Q: What is the target, and where does the binder sit?

A: It is a plasmid stabilization system protein from Hyphomicrobiales. A 122-residue nanobody is modelled against its helical face and a loop near its C-terminus.

Q: I have these sequences, each numbered sequentially, with no antibody numbering scheme.

Target: MPPVRLSKSAERWFLNKVVELSEVNPAAARSLIERLERQKDLLSSFPQMTEKGVLEGTRKVSMPPLVLTIRARDGMVEIAAIRDARQKDAYTPAELAADYDNDDDEDNEDTYSGGANPGL

Starting nanobody: QVQLQESGGGLVQAGGSLRLSCTTSGFATVPTLLSWFRQAPGEEREFVGAIVVKVRFTYYADSVKGRFTISRDNAKNTFYLQMNSLKTEDTAVYYCAAKAHGASSSRRRRYWGQGTQVTVSS

A model of the two together, with the target as the first chain:
């Protein structure tokens, strides 16, 4: 069975979403984390039980309220992007893929304490 | 003034265990996400794991899942990385990080400690 991983951008997106949700609905945040782990297990076991994705060469899986964009890479199943399915994602998956780095900026500045940053 | 301070690094034999601590101070509110990262020489900083504080849920990179555990002392501003079954590839400078509001900022920022060296010998 192929291993399943999140891309770095999908991982960051998901953790930010969980943090956001945890502040208003902690039970839903916990559930979302558990559901992602189950989905990774399902994808590893049944990688062909997915729908054709919007981007060529991709697949998708519904995990309400989210949708996962899937691609095969180097013998792995990669969750390449995660989005909220209820958005007018008229913001097509291609547009979201193009915005990989637009948002670790909920906190858009890294700050080092005590001069731990090399070169400072 | 926000500060994060790692401690507990050192030299350990492969197969061994080590516990890192991160003490936090100066935040306006309790951090929302507490994380561990690591960086080996010549490599990019790599995510190790995090705890979502409000729900006490932990998430780990696949490379450390089952071997590393994050925990938090509810009575202190300290969280930990328990590292078991250490491998030579775990050798790195380990950084703690926190997502929180700073004392003078209305938006969340990610704050980093200075790092602590972990060296795993075979």
């Amino acid at each position: 069975m192929p291993p399943v991983r999140l891309s770095k951008s999908a991982e960051r997106w998901f953790l930010n979403k969980v943090v956001e949700l945890s502040e208003v609905n902690p039970a839903a945040a916990r559930s979302l984390i558990e559901r992602l782990e189950r989905q990774k297990d399902l994808l590893s076991s049944f990688p062909q039980m997915t729908e054709k994705g919007v981007l060529e060469g991709t697949r998708k899986v519904s995990m309400p309220p989210l949708v996962l964009t899937i691609r095969a890479r180097d013998g792995m199943v990669e969750i390449a992007a995660i989005r909220d399915a209820r958005q007018k994602d008229a913001y097509t998956p291609a547009e979201l893929a193009a915005d990989y780095d637009n948002d670790d900026d909920e906190d858009n500045e890294d700050t080092y304490s005590g001069g731990a940053n090399p070169g400072l | 003034q926000v500060q994060l301070q790692e401690s507990g690094g050192g030299l350990v034999q492969a197969g061994g265990s080590l516990r890192l601590s991160c003490t936090t101070s100066g935040f306006a509110t309790v951090p929302t996400l507490l994380s561990w990262f690591r960086q080996a020489p010549g490599e990019e900083r790599e995510f190790v794991g995090a705890i979502v504080v409000k729900v006490r849920f932990t998430y780990y990179a696949d490379s450390v899942k089952g071997r590393f555990t994050i925990s938090r002392d509810n009575a202190k501003n300290t969280f930990y990385l328990q590292m078991n079954s250490l491998k030579t590839e775990d050798t790195a400078v380990y950084y703690c990080a926190a997502k929180a509001h700073g004392a003078s900022s209305s938006r969340r920022r990610r704050y980093w400690g200075q790092g602590t060296q972990v060296t795993v010998s075979s």

What kind of evidence is there?

A: The structures and binding outcomes are all computational estimates, and none has been measured.

Q: Each variant is compared with the best design so far, the template. How does R110->T in CDR3 alter recognition?

A: Predicted recognition is unchanged, so the template stays. R110 only grazes the target's R12 and the acidic stretch around D107, while threonine brushes target G119 and L120. The pose shifts and binder V55 leaves target S22, but neither side chain at 110 seems to offer much grip.

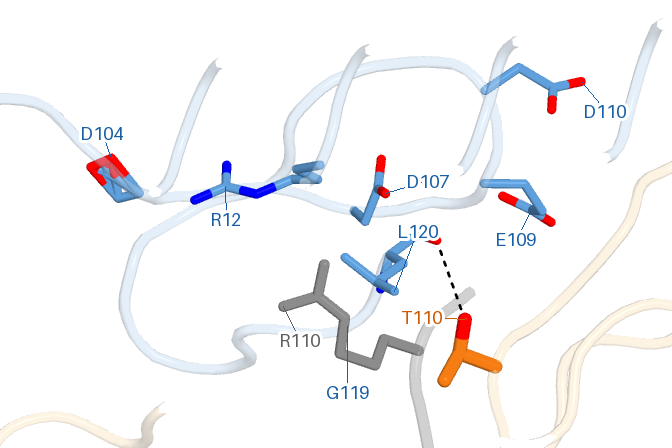
R110->T, with the old side chain gray, the new one orange, and target residues including R12, D107 and L120 blue. Here and below, any dashes link polar atoms that lie close in one sampled model; the text counts only contacts that most of the models share.

Q: Claim: F57->T in CDR2 makes a better binder. Agree or disagree?

A: Agree, it is predicted to bind better and becomes the template. Both residues pack against target I33. Elsewhere, binder Y59 now meets target L36, binder R107 meets target N108, and binder R108 forms a salt bridge with target E20. Removing the bulky ring may let the surrounding surfaces settle together.

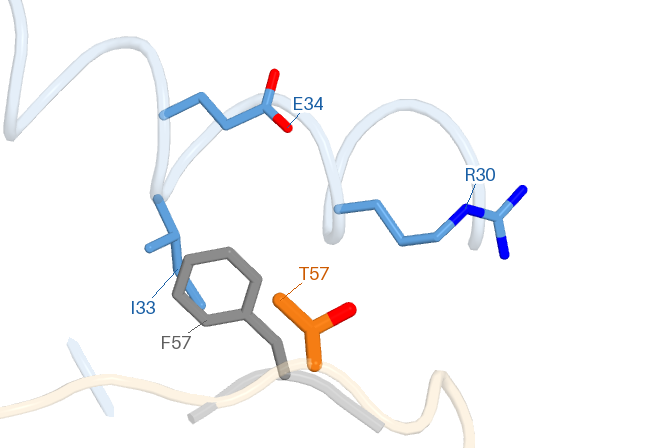
F57->T beside target R30, I33 and E34.

Q: Say we put V52->L into CDR2. Gain, loss or no real change?

A: A large predicted loss, so valine stays. V52 rests against target V18 and V19, whereas the leucine variant finds no reliable pose. Leucine is also hydrophobic but longer, which suggests there is little spare room against this helix.

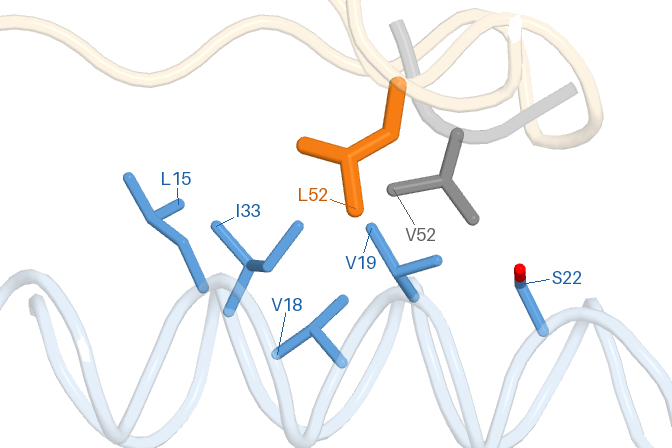
V52->L with target L15, V18, V19 and S22.

Q: What's the likely effect of T32->L in CDR1?

A: A predicted gain, and the swap joins T57 in the template. Leucine keeps threonine's contact with target V19 and also reaches E23. Binder H101 gains packing and a hydrogen bond with that glutamate, and binder R108 packs against target E20. In exchange, binder V52 leaves target V19, and binder K54 and V55 leave target S22. A longer nonpolar side chain probably covers this part of the helix better.

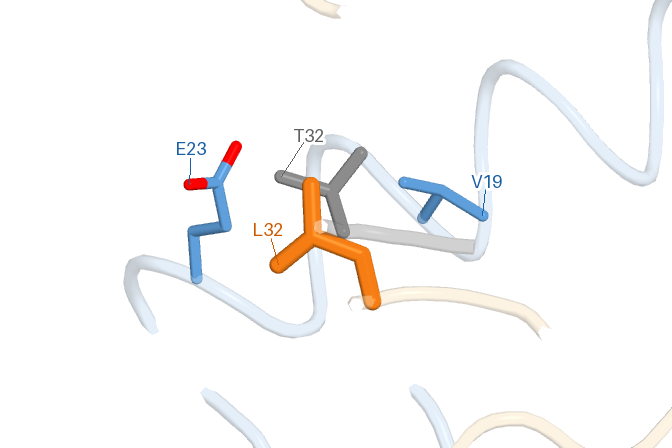
T32->L beside target V19 and E23.

Q: Rank A103->Y in CDR3 against the template. Which binds more strongly?

A: Neither; they are predicted to be equivalent, and alanine stays. Neither residue makes lasting contact with the target, so the ring apparently has nothing to hold. Binder Q114 loses its packing against target G115 at no evident cost.

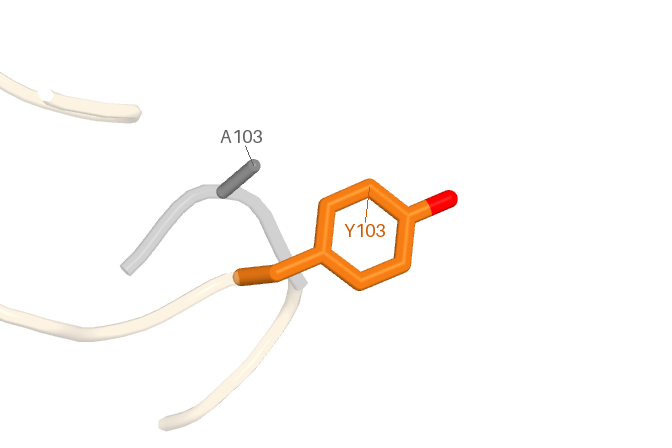
A103->Y, with no target residue close enough to draw.

Q: If Y59->L in CDR2 were the only difference, would binding remain the same?

A: No, it is predicted to fall sharply, so the template stands. Y59 lies against target L15 and L36, and with leucine the nanobody cannot be placed confidently. A branched aliphatic side chain may be unable to span those residues as tyrosine does.

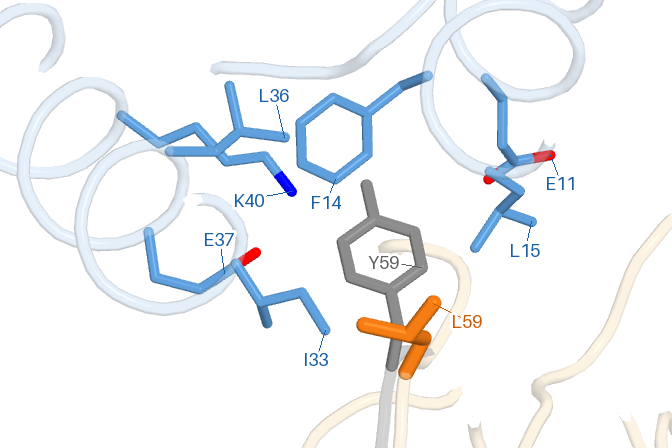
Y59->L laid onto the template's pose, near target L15, L36 and K40.

Q: How does K99->L in CDR3 alter recognition?

A: Modelled recognition is about the same, and lysine stays. K99 hydrogen-bonds to target N16 and forms a salt bridge with E109; leucine instead packs against target V19. Other contacts rearrange: binder E44 loses its salt bridge with target K8, binder R110 gains one with target E106, and binder R109 and Y111 release target Y112, with Y111 moving to target T111. These trades appear to cancel.

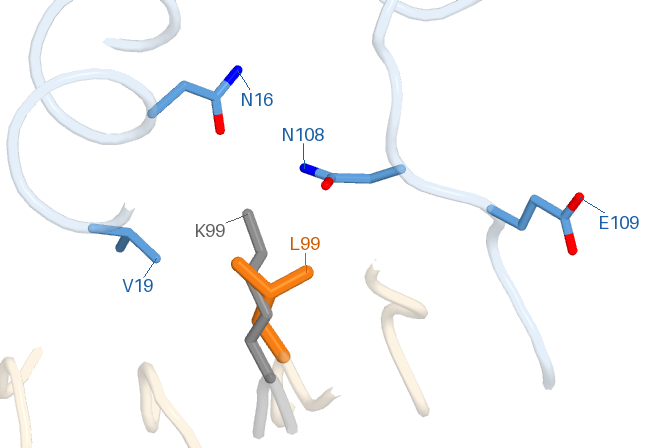
K99->L with target N16, V19 and E109.

Q: Claim: Y59->F improves on the template. Agree or disagree?

A: Disagree; predicted binding is far worse, and tyrosine stays. Its packing against target L15 and L36 gives way to an uncertain pose. Phenylalanine lacks only the hydroxyl, so that group seems important, although the contacts do not explain why.

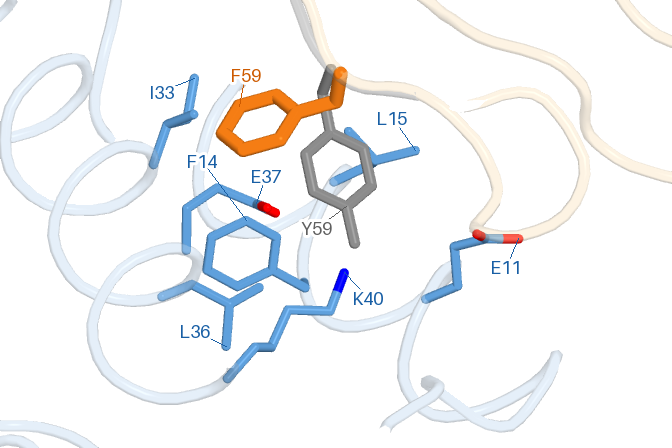
Y59->F laid onto the template's pose, near target E11, L15 and L36.

Q: Suppose the swap is R110->H. Gain, loss or no real change?

A: No real change is predicted, so arginine stays. In this template, R110 has a salt bridge with target E109 and backbone hydrogen bonds with target D110 and Y112. Histidine packs against E109 and hydrogen-bonds to it, which may compensate. Binder R107 also picks up target N108, while binder R109 loses its hydrogen bond to target Y112.

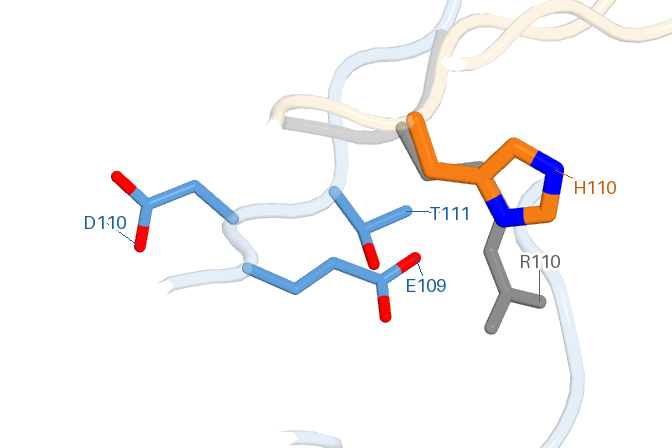
R110->H beside target E109, D110 and T111.

Q: What's the likely effect of V55->D in CDR2?

A: A large loss is expected, so the swap is dropped. V55 nestles against target P26 and R30, while the aspartate variant has no dependable pose. Despite the nearby arginine, the cost of partly burying a charge probably outweighs any attraction.

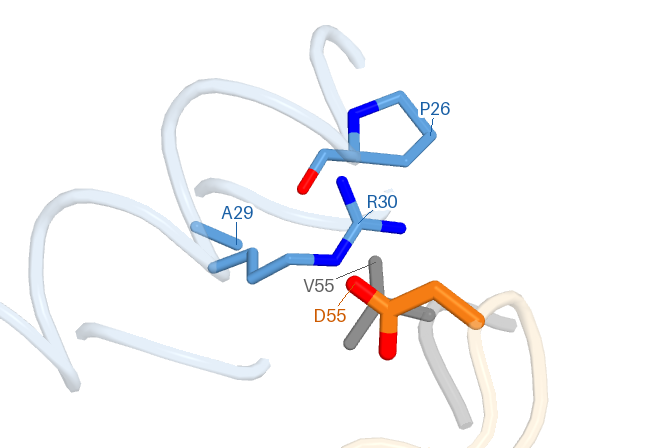
V55->D with target P26, A29 and R30.

Q: Which binds more strongly, R110->K or the template?

A: They look equivalent in the predictions, and the template stays. Lysine keeps the positive charge but only skims target E109 and D110, without arginine's salt bridge or backbone hydrogen bonds. Those bonds therefore seem to contribute little.

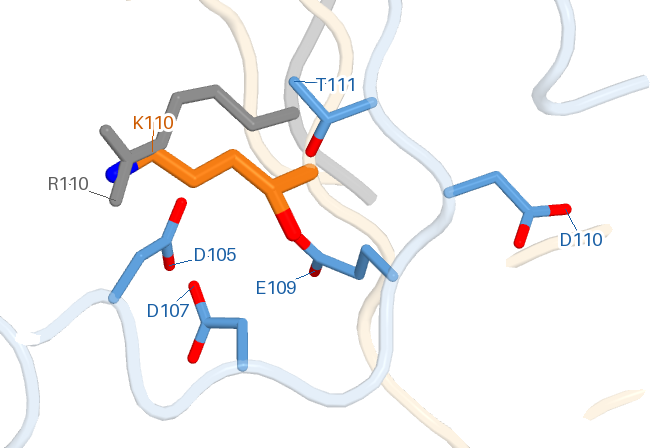
R110->K near target D107, E109 and D110.

Q: With Y111->W in CDR3 as the only difference, would binding remain the same?

A: Yes, according to the prediction, so tyrosine stays. Either ring rests on target Y112, and the larger one seems to add nothing. Binder K99 and R110 gain salt bridges with target E106 and binder Q114 slips off target G115, with no net benefit.

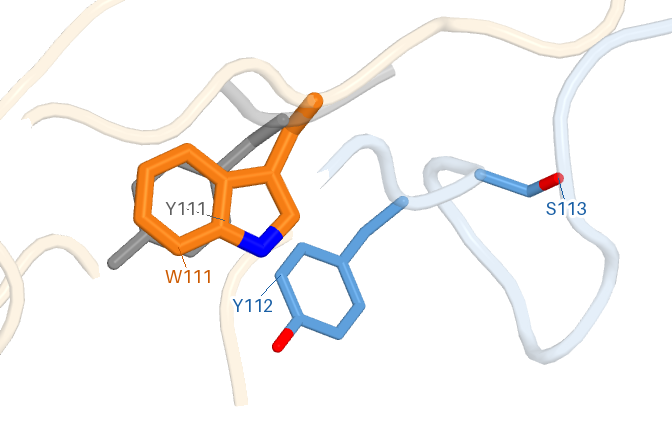
Y111->W beside target Y112 and S113.

Q: How does R109->S in CDR3 alter recognition?

A: Computed recognition is unchanged, and the template is kept. R109 packs against target Y112 and hydrogen-bonds to it, whereas the short serine makes no persistent contact. This target loop may be too flexible for one contact to matter much.

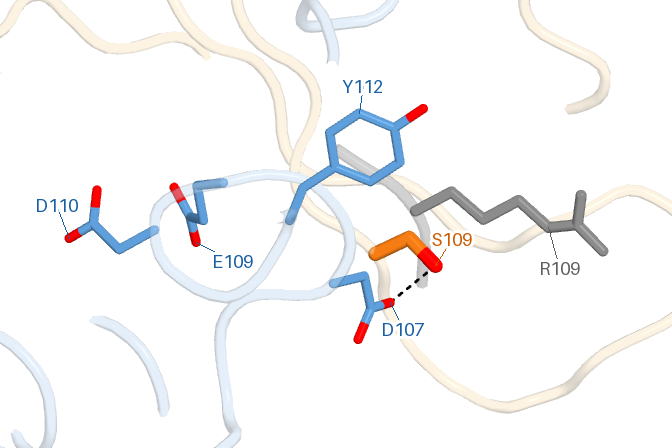
R109->S with target E109, D110 and Y112.

Q: Claim: R107->K in CDR3 makes a better binder. Agree or disagree?

A: Disagree; predicted binding is about equal, so arginine stays. Both residues form a salt bridge with target D110, suggesting that either positive group serves. Elsewhere, binder K99 gains a salt bridge with target D107, and binder Q114 loses contact with target G115.

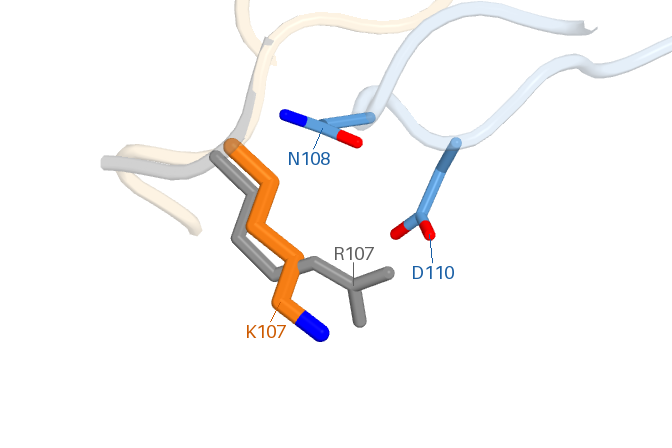
R107->K beside target N108 and D110.

Q: Say we introduce Y59->N. Gain, loss or no real change?

A: A large predicted loss, and tyrosine stays. The variant has no trustworthy pose. Asparagine can hydrogen-bond, but it is probably too small and polar to replace the ring against target L15 and L36.

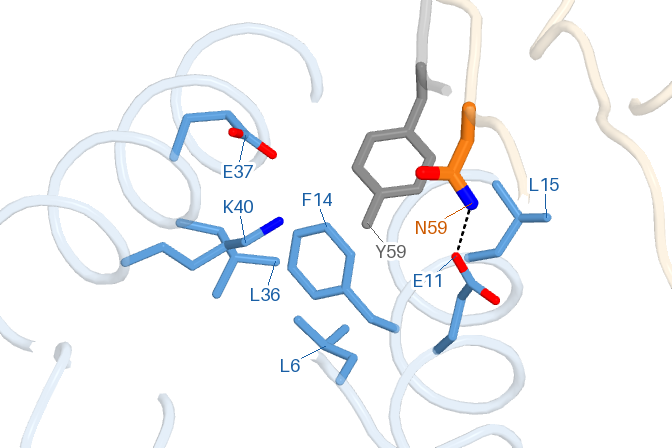
Y59->N with target F14, L15 and L36.

Q: Which design comes out best overall?

A: The one carrying F57->T and T32->L. It is predicted to bind far better than the start, with moderate confidence in the modelled interface.

Its sequence: QVQLQESGGGLVQAGGSLRLSCTTSGFATVPLLLSWFRQAPGEEREFVGAIVVKVRTTYYADSVKGRFTISRDNAKNTFYLQMNSLKTEDTAVYYCAAKAHGASSSRRRRYWGQGTQVTVSS

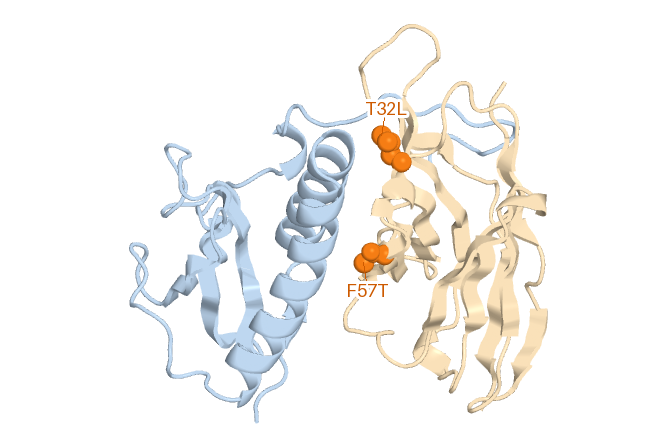
The final complex, with the target pale blue, the binder pale orange, and the changed side chains L32 and T57 as orange spheres.

Q: What does this target want from a binder?

A: The predictions favor closely fitted packing on the helices. On the binder, that means leucine at 32 against target V19 and E23, compact valine at 52 against target V18, uncharged valine at 55 against target P26 and R30, threonine at 57 against target I33, and tyrosine at 59 across target L15 and L36.

They argue against extra bulk at binder positions 52 and 57, a negative charge at 55, and replacing Y59, even with phenylalanine. The CDR3 positions facing the target's acidic C-terminal loop tolerate varied side chains, but none of those swaps improves predicted binding, so the fit against the helices comes first.